Biochemist: The target is the ATP synthase epsilon chain of Corynebacterium diphtheriae: MADITVELVSVERMLWSGKASIVTAQTVEGEIGVLPGHEPLLAQLVDNGVVTIRPVDGDKLVAAVQGGFLSISKEKVTILAEYAIWADEVNTAESESHLQADDEISKARAEAELKAVRRKAEA

The starting antibody Fv, numbered sequentially along each chain, is: VH: EVQLVQSGAEVKKPGSSVKVSCKASGYTSTFAAEHWVRQAPGQGLEWIGEILTLRGLTNYNQKFKDRATLTVDKSTSTAYMELSSLRSEDTAVYYCARVEFNFEEEKLEYIWGQGTLVTVSS VL: DIQMTQSPSSVSASVGDRVTITCKASQGIYNAVAWYQQKPGKSPKLLIYAAGNRQSGVPSRFSDSGSGTDFTLTISSLQPEDFATYFCQQQFRRPLTFGGGTKVEIK

Folding the sequences together gives this model.
């Protein structure tokens, strides 16, 4: 039916591009759900966030996303992250150990990774 | 237009280290990734690792994790790859590649350095 | 690690020919593939990433297709400047890995 063109991109690589029925992201202003026809928007992503994509043809995709921007334009929705990793790529034990890190960036990354694993396990 | 200029060719003995530089000229963004890739003579391409320039976070191919060190000097816009405990099989051309997001075109832009030949021989 | 198996290893072709190069991933990677061209003595040059994202200045005769595990790069009408070695690269998971390359040479 209605869909949106979505790109999940980090500064290191393109993680995914395709058509989706909905995308969710966690911005500094709160969690946002993007549906077809959403008005243009530029929003800042949190450092401990999750992106969820519902592809038109496939299972739910879940990624931990640290930093960057959500851009909604006429042509597409772009999630540009400084760091992104699929929930399936997360080493949970390693992430849990980093929750005790001294620096806030490592802690936030661990929070994002563990949140993504939990979100992926949900229906 | 951003250009990447790498340091010159090096000849090294087994067991030593090499440090290859990659200087970005022109406009550069701190919101980028610097990748390092090598190519042995007559062979394919092998990813060594990357460094995210904004916060200096690194990811290494496990094959190189104990021997490779990636750093960035933001004040000179120069990335470095150091490889220690060199062996003859480390003889290769080493490339840096920078990936930036172009906000106007909403696309990734890839820029490659010219390559640095590192020869390891006794 | 995700292995990228590229075929053929070489192809002889004439100007004007249609050339197809394939890569098979050892597991599903959606459309997270990049295609590079490399001429002798030069660095790789990105052609296309992630399903049709052509780099600036790359001619439209270069196209890609595929998703999941099977991917192709097609040169619709080979030109003299297209004789080179081509590589695929998966960008889905670390470590980022390349195919073994396909040398396109003049017949």
């Amino acid at each position: 039916m209605a869909d949106i063109t979505v790109e999940l991109v980090s500064v290191e690589r393109m993680l995914w591009s395709g058509k989706a029925s909905i995308v969710t992201a966690q911005t500094v202003e709160g969690e946002i759900g993007v549906l077809p026809g959403h008005e243009p928007l530029l929003a800042q992503l949190v450092d401990n966030g999750v992106v969820t994509i519902r592809p038109v043809d496939g299972d739910k995709l879940v990624a931990a996303v640290q930093g960057g921007f959500l851009s909604i334009s006429k042509e597409k929705v772009t999630i540009l992250a400084e760091y992104a990793i699929w929930a399936d790529e997360v080493n949970t034990a390693e992430s849990e150990s980093h929750l005790q890190a001294d620096d806030e960036i490592s802690k936030a990354r661990a929070e994002a990774e563990l949140k993504a694993v939990r979100r992926k396990a949900e229906a | 237009e951003v250009q990447l200029v790498q340091s010159g060719a090096e000849v090294k003995k087994p067991g030593s280290s090499v440090k290859v530089s990659c200087k970005a000229s022109g406009y550069t963004s701190t919101f980028a990734a610097e990748h390092w890739v090598r190519q042995a003579p007559g062979q394919g391409l092998e990813w060594i690792g990357e460094i995210l320039t904004l916060r200096g976070l690194t990811n290494y191919n496990q094959k190189f994790k104990d021997r490779a060190t990636l750093t960035v000097d933001k004040s000179t816009s120069t990335a470095y790859m150091e490889l220690s405990s060199l062996r003859s099989e480390d003889t290769a051309v080493y490339y840096c590649a920078r990936v930036e997001f172009n906000f106007e075109e909403e696309k990734l832009e890839y820029i490659w350095g010219q390559g640095t030949l590192v020869t390891v021989s006794s | 690690d995700i292995q990228m198996t590229q075929s053929p290893s070489s192809v002889s072709a004439s100007v004007g020919d249609r050339v197809t190069i394939t890569c098979k991933a050892s597991q599903g990677i959606y459309n997270a593939v990049a295609w590079y061209q490399q001429k002798p003595g030069k660095s790789p040059k990105l052609l296309i990433y992630a399903a049709g994202n052509r780099q600036s200045g790359v001619p439209s005769r270069f196209s890609d297709s595929g998703s999941g595990t099977d991917f192709t790069l097609t040169i619709s009408s080979l030109q003299p400047e297209d004789f080179a070695t081509y590589f695929c690269q998966q960008q889905f998971r670390r470590p980022l890995t390349f195919g073994g390359g396909t040398k396109v040479e003049i017949k």

Structural biologist: Every structure and binding outcome here comes from computation, not measurement.

Biochemist: What does changing VH phenylalanine 31 to arginine and VH glutamate 106 to proline do to binding?

Structural biologist: Phe31 rests on target Val11, Leu80 and Glu82, and Glu106 on target Lys76. Predicted binding holds steady, so the starting design remains the baseline. Arg31 meets target Phe69 and forms a salt bridge with Glu82, perhaps offsetting lost packing. Pro106's backbone hydrogen-bonds to target Lys76.

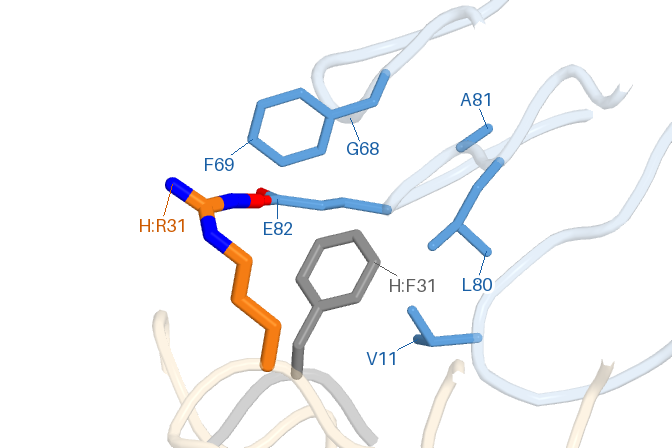
VH phenylalanine 31 (gray) to arginine (orange), with target residues including Val11, Phe69 and Glu82 in blue. Throughout, dashed lines are the polar contacts of just the one model drawn; some don't hold up in repeat predictions, and the text doesn't count them.

Biochemist: Does VH phenylalanine 31 to isoleucine outperform the baseline?

Structural biologist: That removes the same ring from target Val11, Leu80 and Glu82, and the mutant is predicted to underperform. Ile31 keeps only the Val11 contact; its branched shape may fit poorly here.

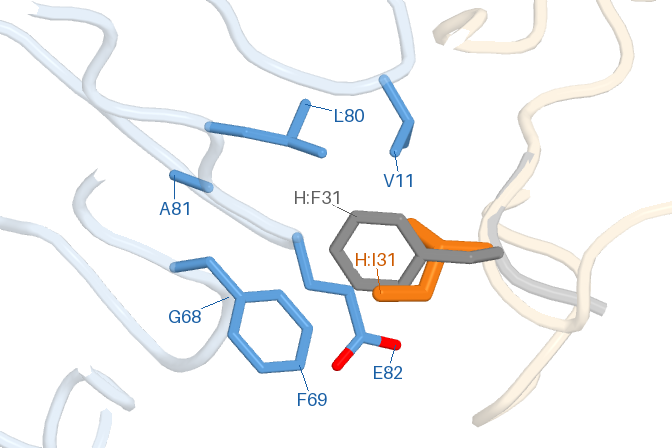
VH phenylalanine 31 to isoleucine, beside target Val11, Leu80 and Glu82.

Biochemist: After VH glutamate 100 to glutamine, VL alanine 32 to serine and VL arginine 54 to leucine, does binding go down?

Structural biologist: Only Ala32 grazes the target, at Met14 and Leu15. Yes, predicted binding falls sharply. The mutant cannot be placed reliably, so contacts cannot explain why.

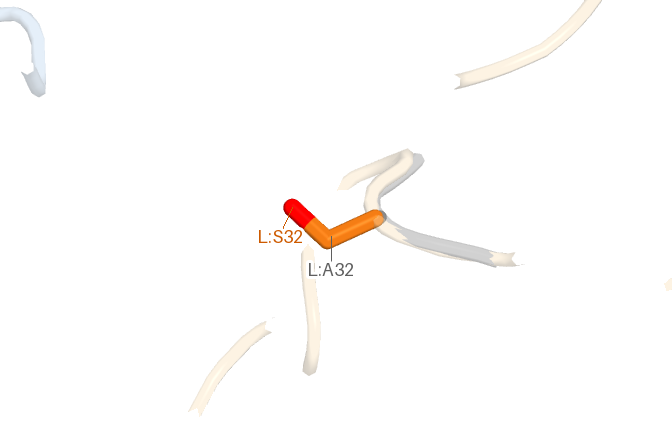
VL alanine 32 to serine, with the old binder overlaid on the new pose and no target residue near enough to draw.

Biochemist: What do VH arginine 55 to tyrosine and VL alanine 32 to serine do together?

Structural biologist: Arg55 forms salt bridges with target Asp47 and Glu82 and touches Ile105; Ala32 skims target Met14 and Leu15. Predicted binding strengthens, making this the baseline. Tyr55 lies against target Ile105, and Ser32 hydrogen-bonds to the target's Leu15 backbone. Either the ring on a hydrophobic neighbour or the hydroxyl anchoring a strand could be responsible.

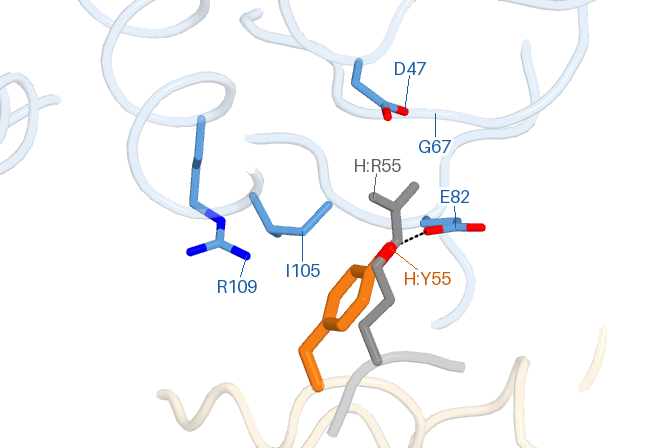
VH arginine 55 to tyrosine, near target Asp47, Glu82 and Ile105.

Biochemist: Is it correct that VL phenylalanine 92 to tyrosine beats this baseline?

Structural biologist: Phe92 leans on target Trp86, with backbone hydrogen bonds to it and Arg13. Yes, the prediction is slightly better, and the replacement is kept. Tyr92 retains the packing and the Arg13 bond but adds no contact, leaving the gain unexplained.

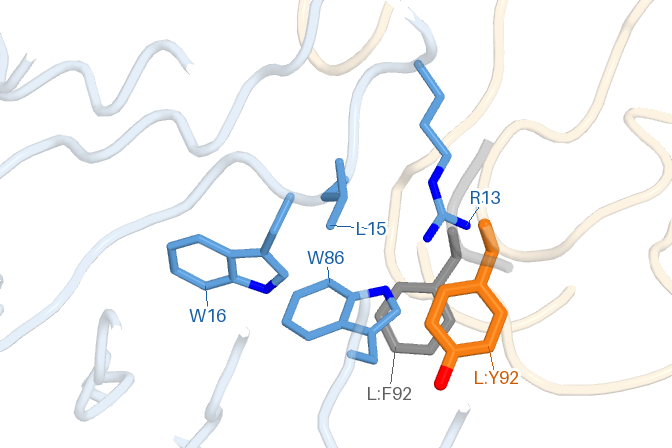
VL phenylalanine 92 to tyrosine, beside target Arg13 and Trp86.

Biochemist: Does binding drop with VH phenylalanine 31 to asparagine and VL tyrosine 92 to phenylalanine?

Structural biologist: Phe31 now covers target Val11, Gly68, Leu80, Ala81 and Glu82; Tyr92 contacts target Arg13 and Trp86. No, predicted binding stays level, and the baseline stands. Phe92 regains its backbone bond to target Trp86. Asn31 merely brushes target Val11 and Glu82, suggesting that extensive packing there is dispensable.

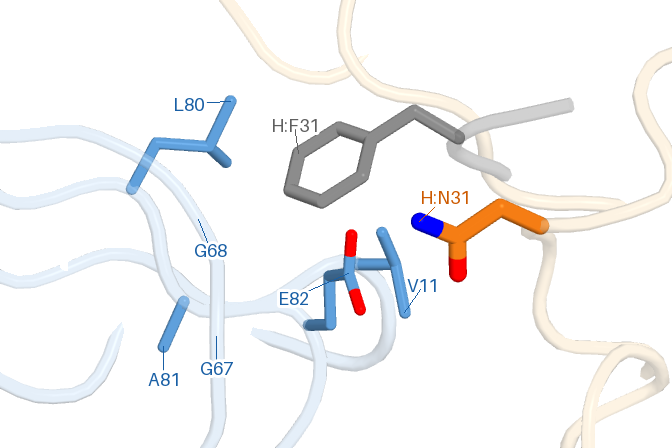
VH phenylalanine 31 to asparagine, near target Val11 and Glu82.

Biochemist: What happens with VH asparagine 59 to glutamate and VL tyrosine 30 to phenylalanine?

Structural biologist: Asn59 just reaches target Glu12, while Tyr30 sits against target Trp16 and Leu61. Predicted binding weakens slightly. Phe30 keeps both contacts and Glu59 pairs with target Arg109, but neighbouring VH leucines lose packing on target Glu82 and Tyr83, which may outweigh the salt bridge.

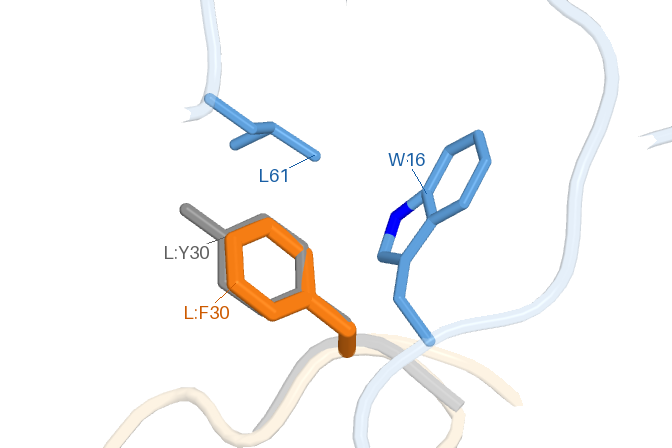
VL tyrosine 30 to phenylalanine, beside target Trp16 and Leu61.

Biochemist: Does VH phenylalanine 31 to arginine alone outperform the baseline?

Structural biologist: Phe31 occupies the target patch around Val11, Leu80 and Glu82. No, predicted performance is on par, so the baseline is unchanged. Arg31 forms a salt bridge with target Glu82, apparently an even trade for hydrophobic contact.

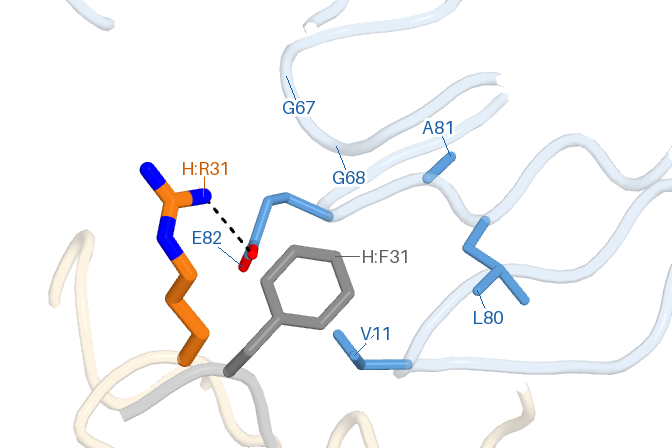
VH phenylalanine 31 to arginine, near target Val11, Leu80 and Glu82.

Biochemist: After VH tyrosine 55 to arginine and VL serine 32 to alanine, does binding fall?

Structural biologist: Tyr55 touches target Ile105, and Ser32 bonds to the target backbone at Met14 and Leu15. It probably falls, by the prediction. Arg55 recovers its salt bridges to target Asp47 and Glu82, but Ala32 has no hydroxyl to bond with. The bridges seemingly fail to make up the difference.

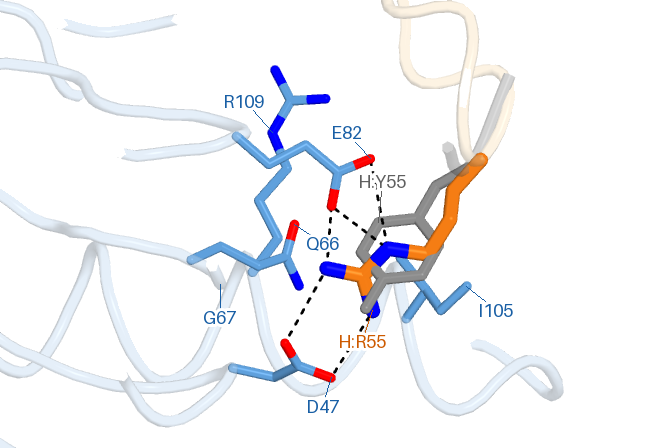
VH tyrosine 55 to arginine, near target Asp47, Glu82 and Ile105.

Biochemist: How do VH tyrosine 55 to leucine and VH leucine 57 to aspartate affect binding?

Structural biologist: Tyr55 meets target Ile105, and Leu57 lies against target Tyr83 and Arg109. Modelled binding weakens. Leu55 still reaches Ile105, while Asp57 pairs with Arg109 but leaves Tyr83. That target surface may prefer a larger, less polar partner, though either replacement could be at fault.

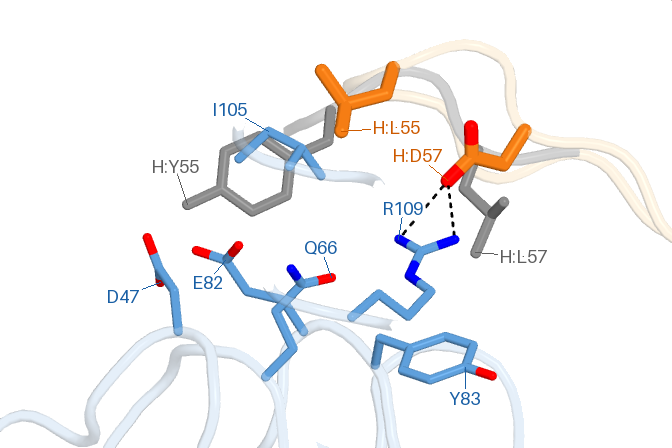
VH tyrosine 55 to leucine and leucine 57 to aspartate, near target Tyr83, Ile105 and Arg109.

Biochemist: Is a mutant with VH phenylalanine 31 to arginine, leucine 54 to arginine and leucine 57 to tyrosine better than the baseline?

Structural biologist: Phe31 and Leu54 share target Glu82, and Leu57 touches target Tyr83 and Arg109. No, it is predicted to be on par and is not kept. Both arginines form salt bridges with Glu82, and Tyr57 keeps the leucine's partners. The cost of stripping water from those charges may cancel their attraction.

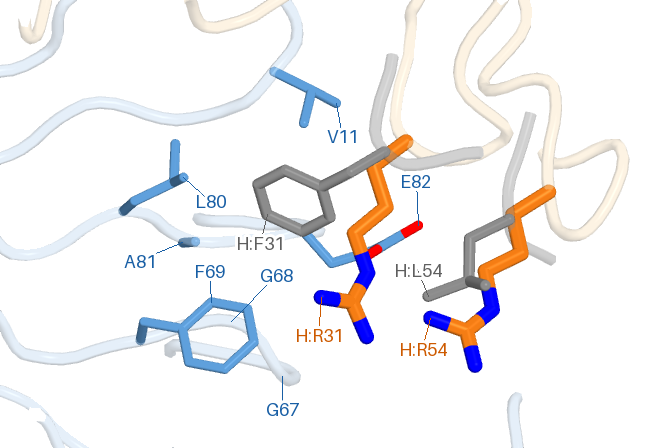
VH phenylalanine 31 and leucine 54, each to arginine, near target Phe69 and Glu82.

Biochemist: Does binding decline with VH leucine 52 to asparagine, tyrosine 55 to arginine, asparagine 102 to glutamine and glutamate 106 to proline?

Structural biologist: Leu52 contacts target Glu12, Glu82 and Tyr83; Tyr55 meets target Ile105; Glu106's backbone bonds to target Lys76; Asn102 has no lasting partner. No, predicted binding stays level, and the baseline holds. Asn52 hydrogen-bonds to Glu12 and Arg55 pairs with Glu82, possibly balancing lost packing. Pro106 preserves the backbone bond, and Gln102 remains unengaged.

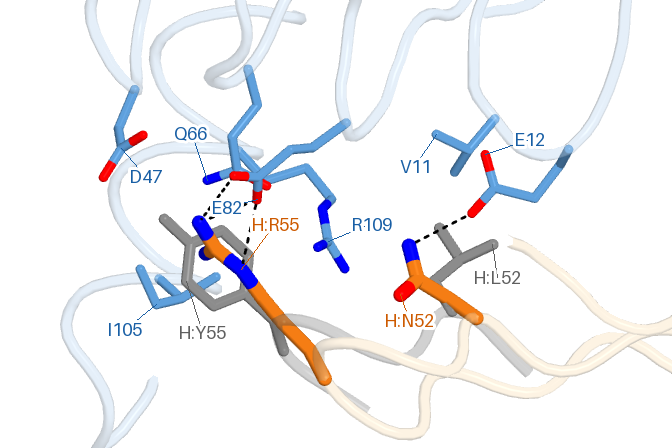
VH tyrosine 55 to arginine and leucine 52 to asparagine, near target Glu12, Glu82 and Ile105.

Biochemist: What do VL valine 33 to leucine, arginine 54 to leucine and arginine 93 to serine do?

Structural biologist: Only Arg93 consistently touches the target, at Glu89. Predicted binding weakens. Ser93 keeps that contact, but VH Phe31 loses much of its packing. Removing positive charge beside target Asp88 and Glu89 may hurt, or the other replacements may act indirectly.

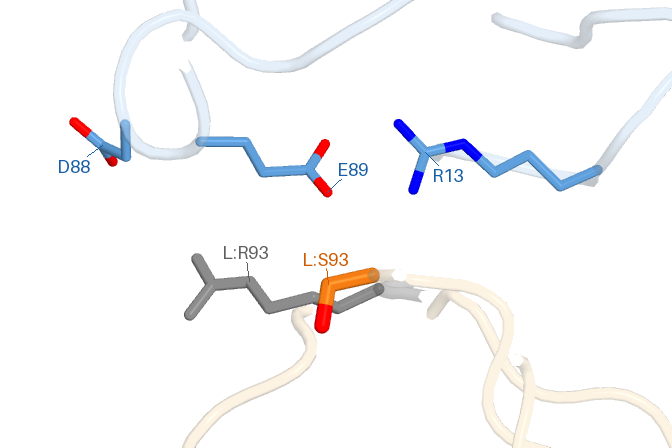
VL arginine 93 to serine, near target Arg13, Asp88 and Glu89.

Biochemist: Does combining VH phenylalanine 31 to arginine, leucine 54 to arginine, leucine 57 to tyrosine and glutamate 106 to lysine beat the baseline?

Structural biologist: The first three contact the target around Glu82 and Tyr83, while Glu106's backbone bonds to target Lys76. Yes, predicted binding improves, and all four enter the baseline. Arg31 pairs with Glu82, Arg54 grazes it, and Tyr57 covers target Tyr83 and Arg109. Lys106 only skims target Glu7, Ser71, Ser73 and Lys76. Since the other three were neutral together, lysine appears decisive in this combination, perhaps through attraction to the acidic target.

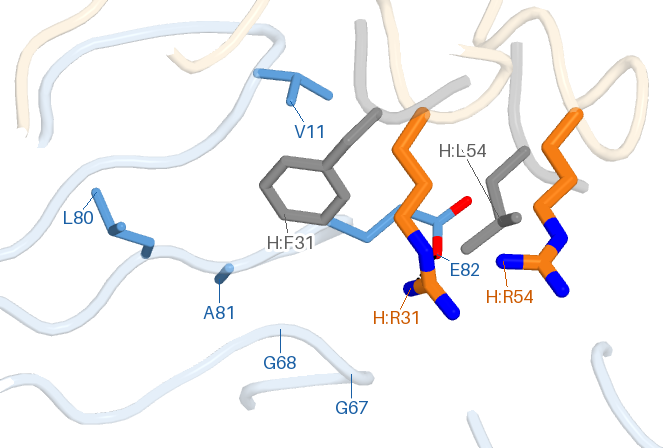
VH phenylalanine 31 and leucine 54, each to arginine, near target Val11, Leu80 and Glu82.

Biochemist: After VH glutamate 34 to methionine, VH glutamate 100 to glutamine and VL proline 95 to lysine, does binding go down?

Structural biologist: None of the three has a persistent target contact. No, predicted binding goes up, and all are kept. Gln100 brushes target Val11, the other two stay out of contact, and VL Arg94 gains packing on target Ile85 and Glu89. Reduced negative charge or altered loop shape could explain it, but no single replacement can be credited.

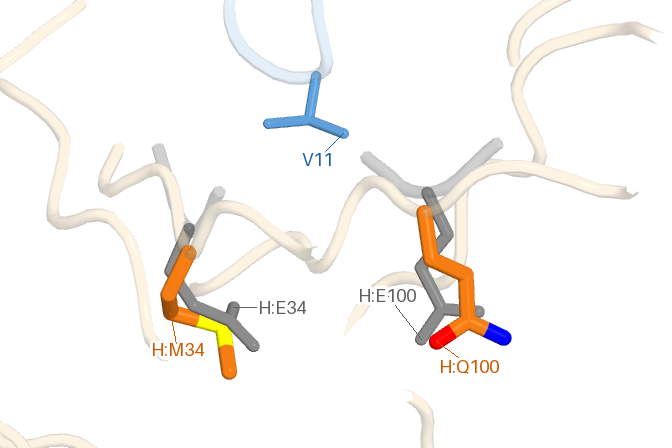
VH glutamate 100 to glutamine and glutamate 34 to methionine, with target Val11.

Biochemist: Which design is best overall?

Structural biologist: That mutant, predicted to bind far better than the start: VH: EVQLVQSGAEVKKPGSSVKVSCKASGYTSTRAAMHWVRQAPGQGLEWIGEILTRYGYTNYNQKFKDRATLTVDKSTSTAYMELSSLRSEDTAVYYCARVQFNFEEKKLEYIWGQGTLVTVSS VL: DIQMTQSPSSVSASVGDRVTITCKASQGIYNSVAWYQQKPGKSPKLLIYAAGNRQSGVPSRFSDSGSGTDFTLTISSLQPEDFATYFCQQQYRRKLTFGGGTKVEIK

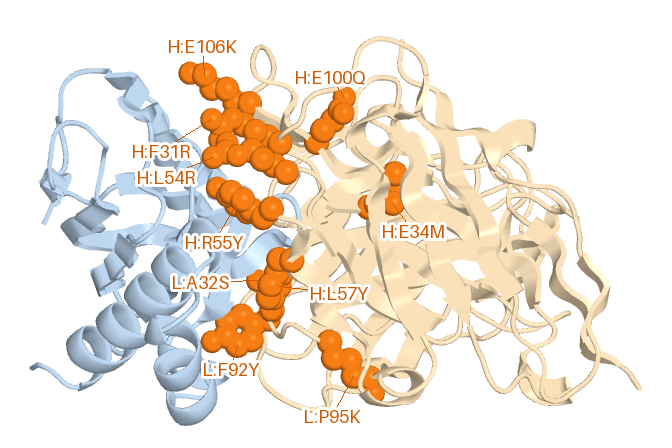
The final complex, with the target pale blue, the binder pale orange and changed side chains as orange spheres.

Biochemist: So what does this target want from a binder?

Structural biologist: In VH, the predictions favor aromatic packing: Tyr55 on target Ile105, Tyr57 on target Tyr83 and Arg109, and Phe101 and Phe103 on target Leu80 and Phe69. VH Arg31 and Arg54 pair with target Glu82, although the original hydrophobic residues do about as well.

In VL, they favor a small hydroxyl at 32 for the target's Met14 and Leu15 backbone, rings at 30 and 92 for target Trp16 and Trp86, and Arg93 beside target Asp88. They also lean toward a less acidic binder, notably with lysine at VH 106.

They disfavor isoleucine at VH 31 and, with less certainty because these come only in combinations, acids at VH 57 or 59, leucine at VL 54 and serine at VL 93. An added salt bridge alone does not ensure better predicted binding, especially when packing is lost to make it.